Target, a Flavobacteriaceae response regulator receiver domain-containing protein: MLKSICIVDDSSIFLFTAEKMISFLNLAEEVITFKNGEEALTYFKNLKNNEQQFPDLTLLDINMPKMNGWEFLEALKELSIKALNIYIVSSSVDPTDIEKSNMYDVLNGYLYKPLSPEILREVIENCN

Starting design, a 79-residue minibinder: SSNNAGLSPGERKAKKKIFDALMDQIFALIDIQEKIDKRIAELEAKGEGKKLVKRLKKIYKSNLKIMDTLFDKAEIVLN

The site comprises a target helix bearing Ile13, Phe16, Thr17, Lys20, Met21 and Phe24, the nearby Ser11, and the stretch from Lys113 to Arg121. Two binder helices lie against it. All structures and binding outcomes here are computational predictions, and none comes from experiment.

## Variant 1: M23L and F71H

Once M23L and F71H are in the sequence, predicted affinity is far lower, and no reliable bound structure emerges. In the starting binder, Met23 touches target Pro117, while Phe71 rests against target Phe16, Thr17, Lys20, Met21 and Phe24. A smaller, polar histidine probably suits that broad, largely nonpolar surface poorly, although Leu23 may share the blame. Neither edit is kept.

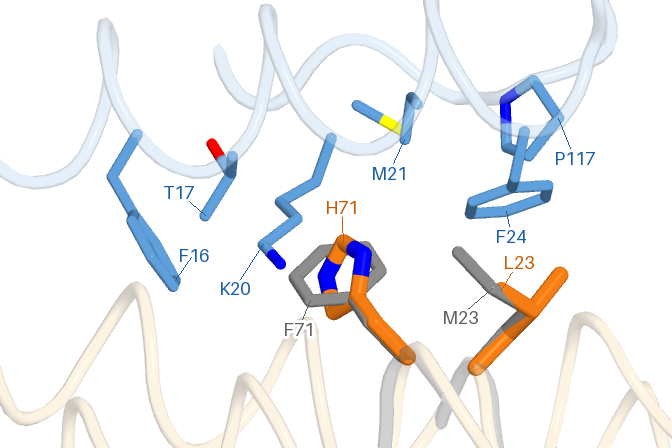
F71H and M23L, overlaid on the earlier pose near target Phe16, Phe24 and Pro117, with old side chains gray, new ones orange and target residues blue. Each close-up shows one of several predicted models, with close polar atoms joined by dashes; the description keeps to bonds found in a majority of the models.

## Variant 2: I18K and D37E

Within the binder, I18K and D37E increase predicted affinity for the target. Position 18 makes no lasting contact before or after. Asp37 also made none, but Glu37, one methylene longer, packs against target Ile13 and hydrogen-bonds to its backbone. That reach is the likelier source of the gain. Both edits are carried forward.

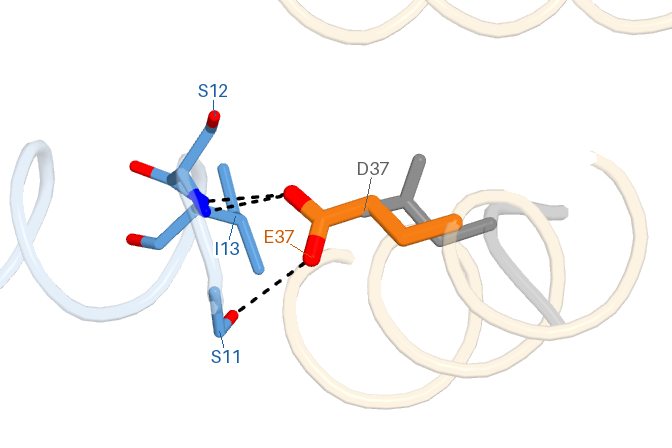
D37E beside target Ser11, Ser12 and Ile13.

## Variant 3: F19S, E75Q and L78M

Comparing F19S, E75Q and L78M with the best design so far, the predicted advantage goes to the existing design. Binder Gln75 and Met78 still touch target Phe24, but little Ser19 gives up phenylalanine's contacts with target Phe24 and Pro117. The lost nonpolar cover plausibly explains the decline, and the edits are dropped.

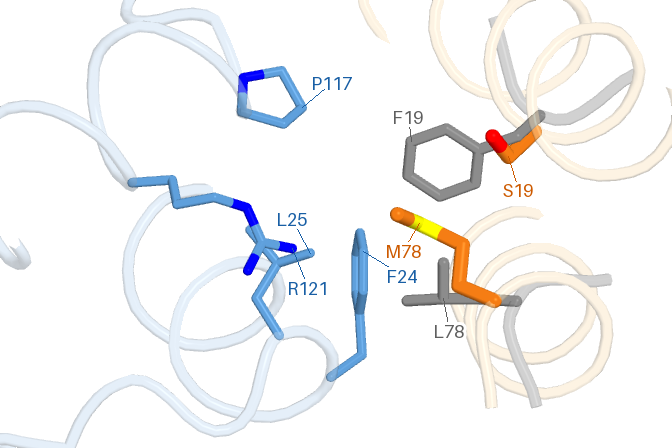
L78M and F19S with target Phe24, Leu25, Pro117 and Arg121.

## Variant 4: L64K and L78Y

In the variant with L64K and L78Y, the binder's modelled hold is weaker. Tyr78 trades leucine's contact with target Phe24 for Leu25 and a hydrogen bond to Arg121. Position 64 goes from grazing target Ile13 to grazing Phe16. Elsewhere, binder Glu37 loses its backbone hydrogen bond and Met67 leaves Ile13, perhaps outweighing the new contacts. The pair is set aside.

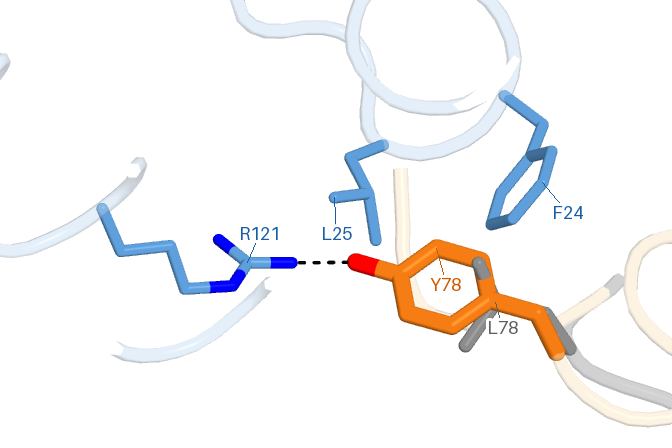
L78Y with target Phe24, Leu25 and Arg121.

## Variant 5: E34K and F71V

For E34K and F71V, the prediction is a large setback, with no dependable docked arrangement. Lys34 reverses the charge of a binder residue that touched target Ile13, and valine is probably too short to span target Phe16 to Phe24 as Phe71 does. Either could be responsible, and both are discarded.

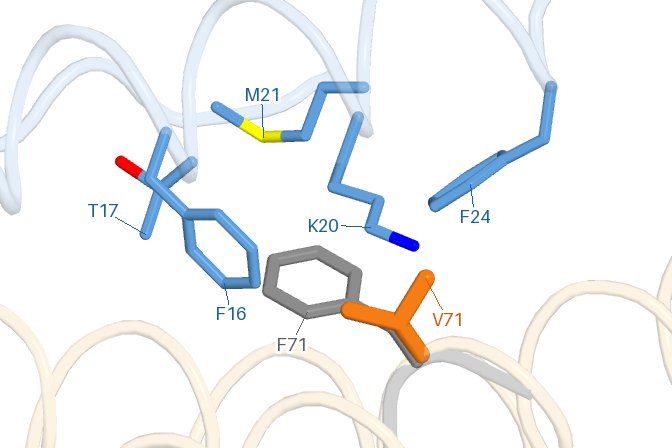
F71V, overlaid on the earlier pose, with target Phe16, Thr17, Lys20, Met21 and Phe24.

## Variant 6: I30E and L64K

With I30E and L64K in place, computed affinity is far higher. Binder Ile30 lay against target Ile13 and Thr17; Glu30 lies against Phe14 and Thr17 and hydrogen-bonds to the threonine, which isoleucine's side chain cannot do. Lys64 now packs on target Ile13 and Phe16, presumably through its hydrocarbon stem. Binder Asp68 loses its salt bridge to target Lys20, yet this becomes the best design so far.

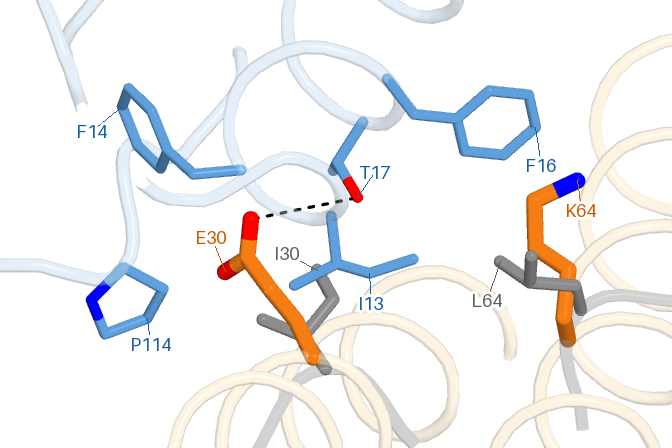
I30E and L64K with target Ile13, Phe14, Phe16, Thr17 and Pro114.

## Variant 7: E34D and D68E

Together, E34D and D68E leave predicted affinity essentially unaltered. Binder Glu34 had a salt bridge to target Lys113 but sat near the like-charged Asp9; Asp34 sheds both and hydrogen-bonds to target Ser11. Binder Glu68 meets target Phe16 more fully than aspartate did. Gains and losses may cancel, and the edits are not retained.

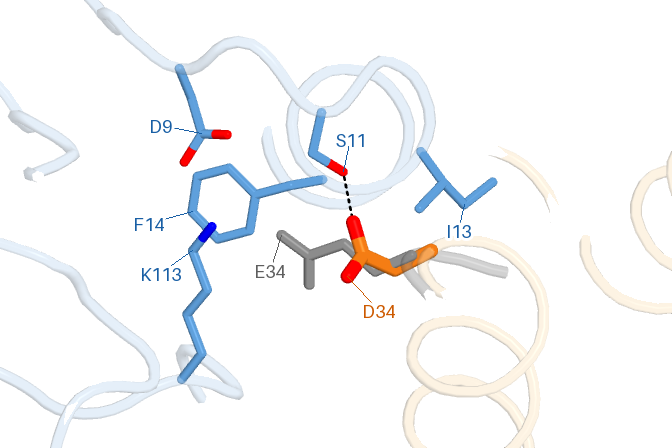
E34D with target Asp9, Ser11, Ile13, Phe14 and Lys113.

## Variant 8: K16R and E37K

Set K16R and E37K against the best design so far, and the existing design has a large predicted advantage. Binder Glu37 was hydrogen-bonded to target Ser11 and the backbone of Ser12 and Ile13; Lys37 merely brushes Ser12. Backbone amides at the start of a helix generally favor a negative partner. Binder Arg16 also exchanges lysine's salt bridge with target Glu118 for a place beside the positive Arg121, and the binder shifts. Both edits are rejected.

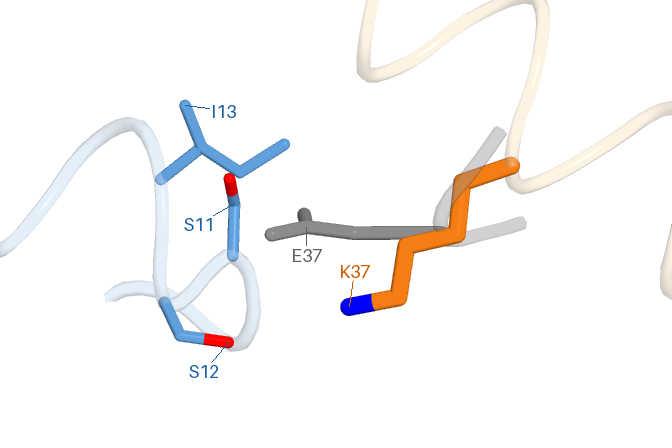
E37K beside target Ser11, Ser12 and Ile13.

## Variant 9: E37Q and F71L

With E37Q and F71L, the binder's predicted grip is much weaker. Neutral Gln37 loses glutamate's hydrogen bonds and only skims target Ile13. Leu71 keeps target Phe16 and Lys20 but misses Thr17 and Phe24, suggesting that hydrophobicity without the ring's breadth is insufficient. The two effects cannot be separated, and neither edit stays.

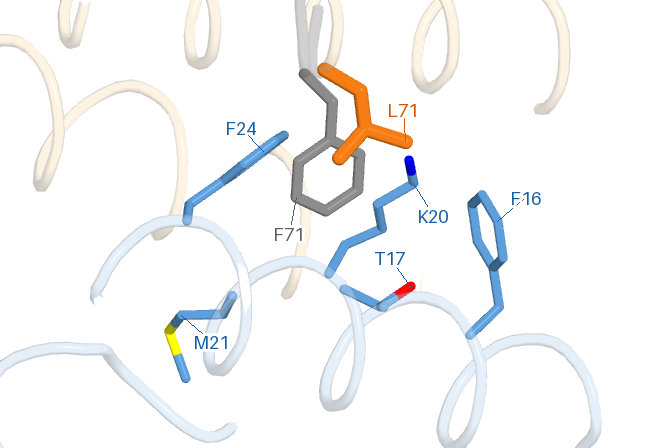
F71L with target Phe16, Thr17, Lys20, Met21 and Phe24.

## Variant 10: E37D and K64L

Taken together, E37D and K64L are predicted to be neutral. Asp37 falls out of contact, and Leu64 keeps target Phe16 but not Ile13. The returning salt bridge between binder Asp68 and target Lys20 may compensate. Glu37's hydrogen bonds thus appear dispensable here, and the tie without Lys64 points to Glu30 as the main contributor in variant 6. Glu37 and Lys64 remain.

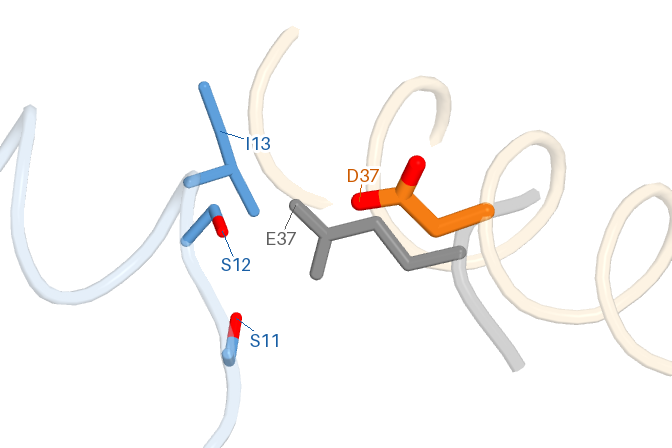
E37D beside target Ser11, Ser12 and Ile13.

## Variant 11: Q33N, D68E and L78Y

Once Q33N, D68E and L78Y are introduced, affinity is expected to be higher. Binder Asn33 preserves the contact with target Ile13, and Glu68 settles against target Phe16. Tyr78 reaches target Leu25 and Arg121, hydrogen-bonding to the latter, and this time it keeps Phe24, unlike in variant 4. The surrounding sequence seems to matter, though no single edit can be credited. All three are carried forward.

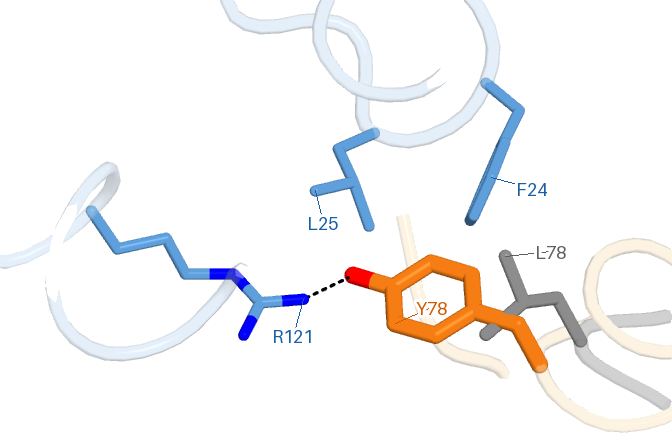
L78Y with target Phe24, Leu25 and Arg121.

## Variant 12: K58R and S62A

The K58R and S62A edits make no appreciable difference to computed affinity. Both positions lie on the binder's second helix, and neither engages the target with its old or new side chain, which fits the result. They are not adopted.

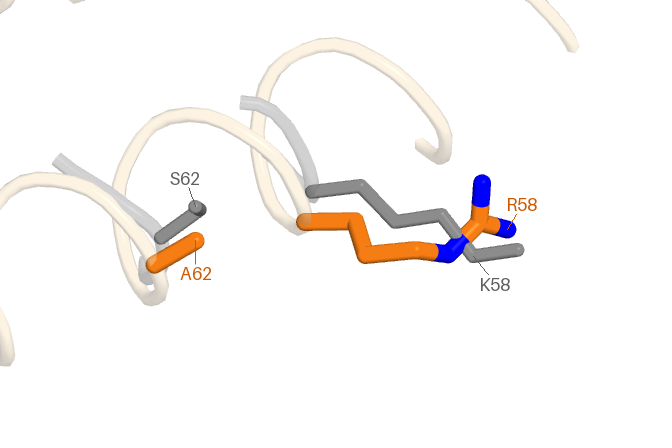
K58R and S62A, with no target residue near enough to draw.

## Variant 13: F27V and E68D

Between the F27V and E68D variant and the best design so far, predicted binding favors the latter. Binder Phe27 bridges target Thr17, Met21 and the run from Pro114 to Pro117, whereas Val27 reaches only Pro114. Binder Glu30 loses its hydrogen bond, and Asp68 hardly meets target Phe16. Since the two acids at 68 tied in variant 7, the missing ring is the likelier cause. Both edits are dropped.

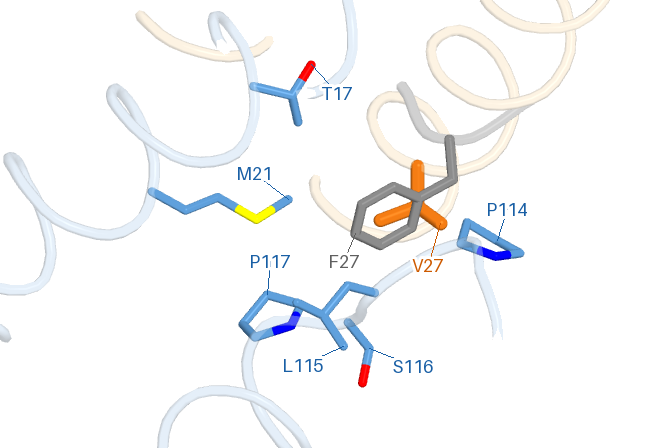
F27V with target Thr17, Met21, Pro114, Leu115, Ser116 and Pro117.

## Variant 14: K18R and E42R

In the K18R and E42R variant, the modelled hold on the target is about the same. These positions on the binder's first helix make no steady contact before or after, which may be why even a charge reversal is tolerated. The edits are not kept.

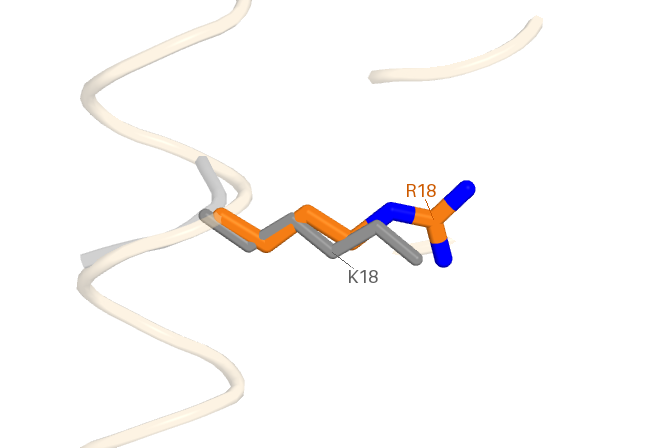
K18R, with no target residue near enough to draw.

## Variant 15: M23F and E34D

For M23F and E34D, the computed result is a neutral change. Binder Phe23 adds target Phe24 to methionine's contacts with Met21 and Pro117, but binder Phe27 loses Met21, so packing may simply be redistributed. Asp34 again exchanges the salt bridge with target Lys113 for a hydrogen bond to Ser11. The best design so far stands.

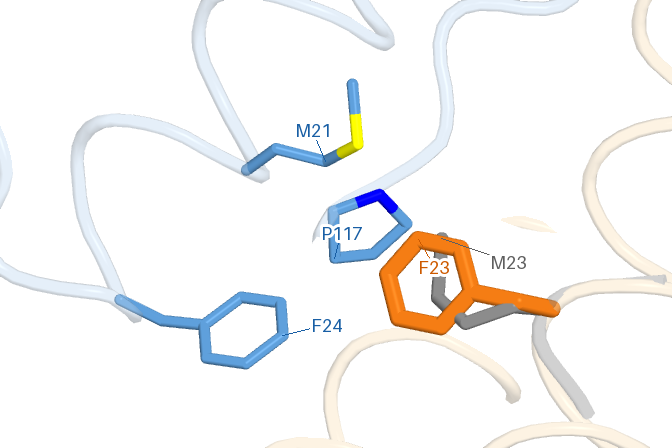
M23F with target Met21, Phe24 and Pro117.

## Variant 16: F19Y, E37R and F71S

After F19Y, E37R and F71S, predicted affinity is far lower, and the binder has no credible placement. Tyr19 adds a hydroxyl to a ring that met target Phe24 and Pro117. Arg37 puts positive charge where glutamate bonded to the target's backbone, and Ser71 removes the ring spanning target Phe16 to Phe24. The last two echo earlier setbacks, but their shares are unknown. None is kept.

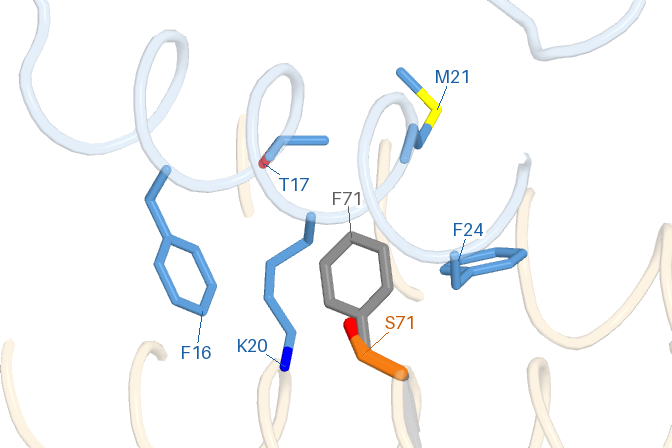
F71S, overlaid on the earlier pose, with target Phe16, Thr17, Lys20, Met21 and Phe24.

## What the target wants

The best design overall is variant 11, which carries I18K, I30E, Q33N, D37E, L64K, D68E and L78Y and is predicted to bind far better than the start.

Final sequence: SSNNAGLSPGERKAKKKKFDALMDQIFALEDINEKIEKRIAELEAKGEGKKLVKRLKKIYKSNKKIMETLFDKAEIVYN

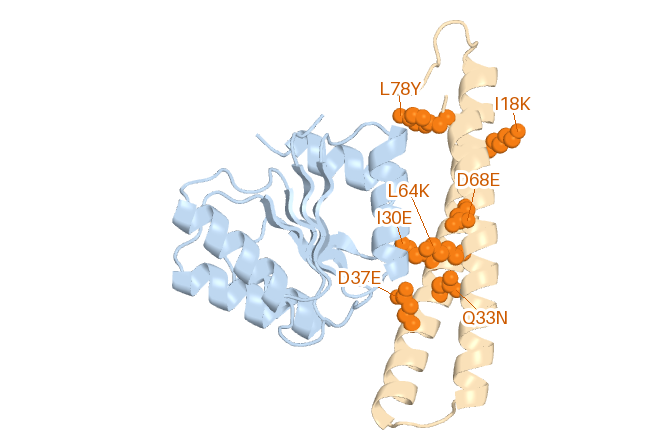
The final complex, with the target pale blue, the binder pale orange and side chains changed from the start as orange spheres.

The predictions favor a core of large aromatic binder residues: Phe71 across the target helix from Phe16 to Phe24, Phe27 between that helix and the Pro114 loop, and Phe19 over Phe24 and Pro117. Around this core they favor binder Glu30, hydrogen-bonded to target Thr17, and an acid at 37, with glutamate reaching target Ser11 and the adjoining backbone. Binder Tyr78 appears useful when it reaches target Arg121 while still covering Phe24.

There seems to be latitude for methionine or phenylalanine at binder position 23, either acid at 34 and 68, and lysine or leucine at 64. The changes to avoid are smaller side chains in place of the three phenylalanines and loss of negative charge at 37, bearing in mind that each was tried only alongside other edits.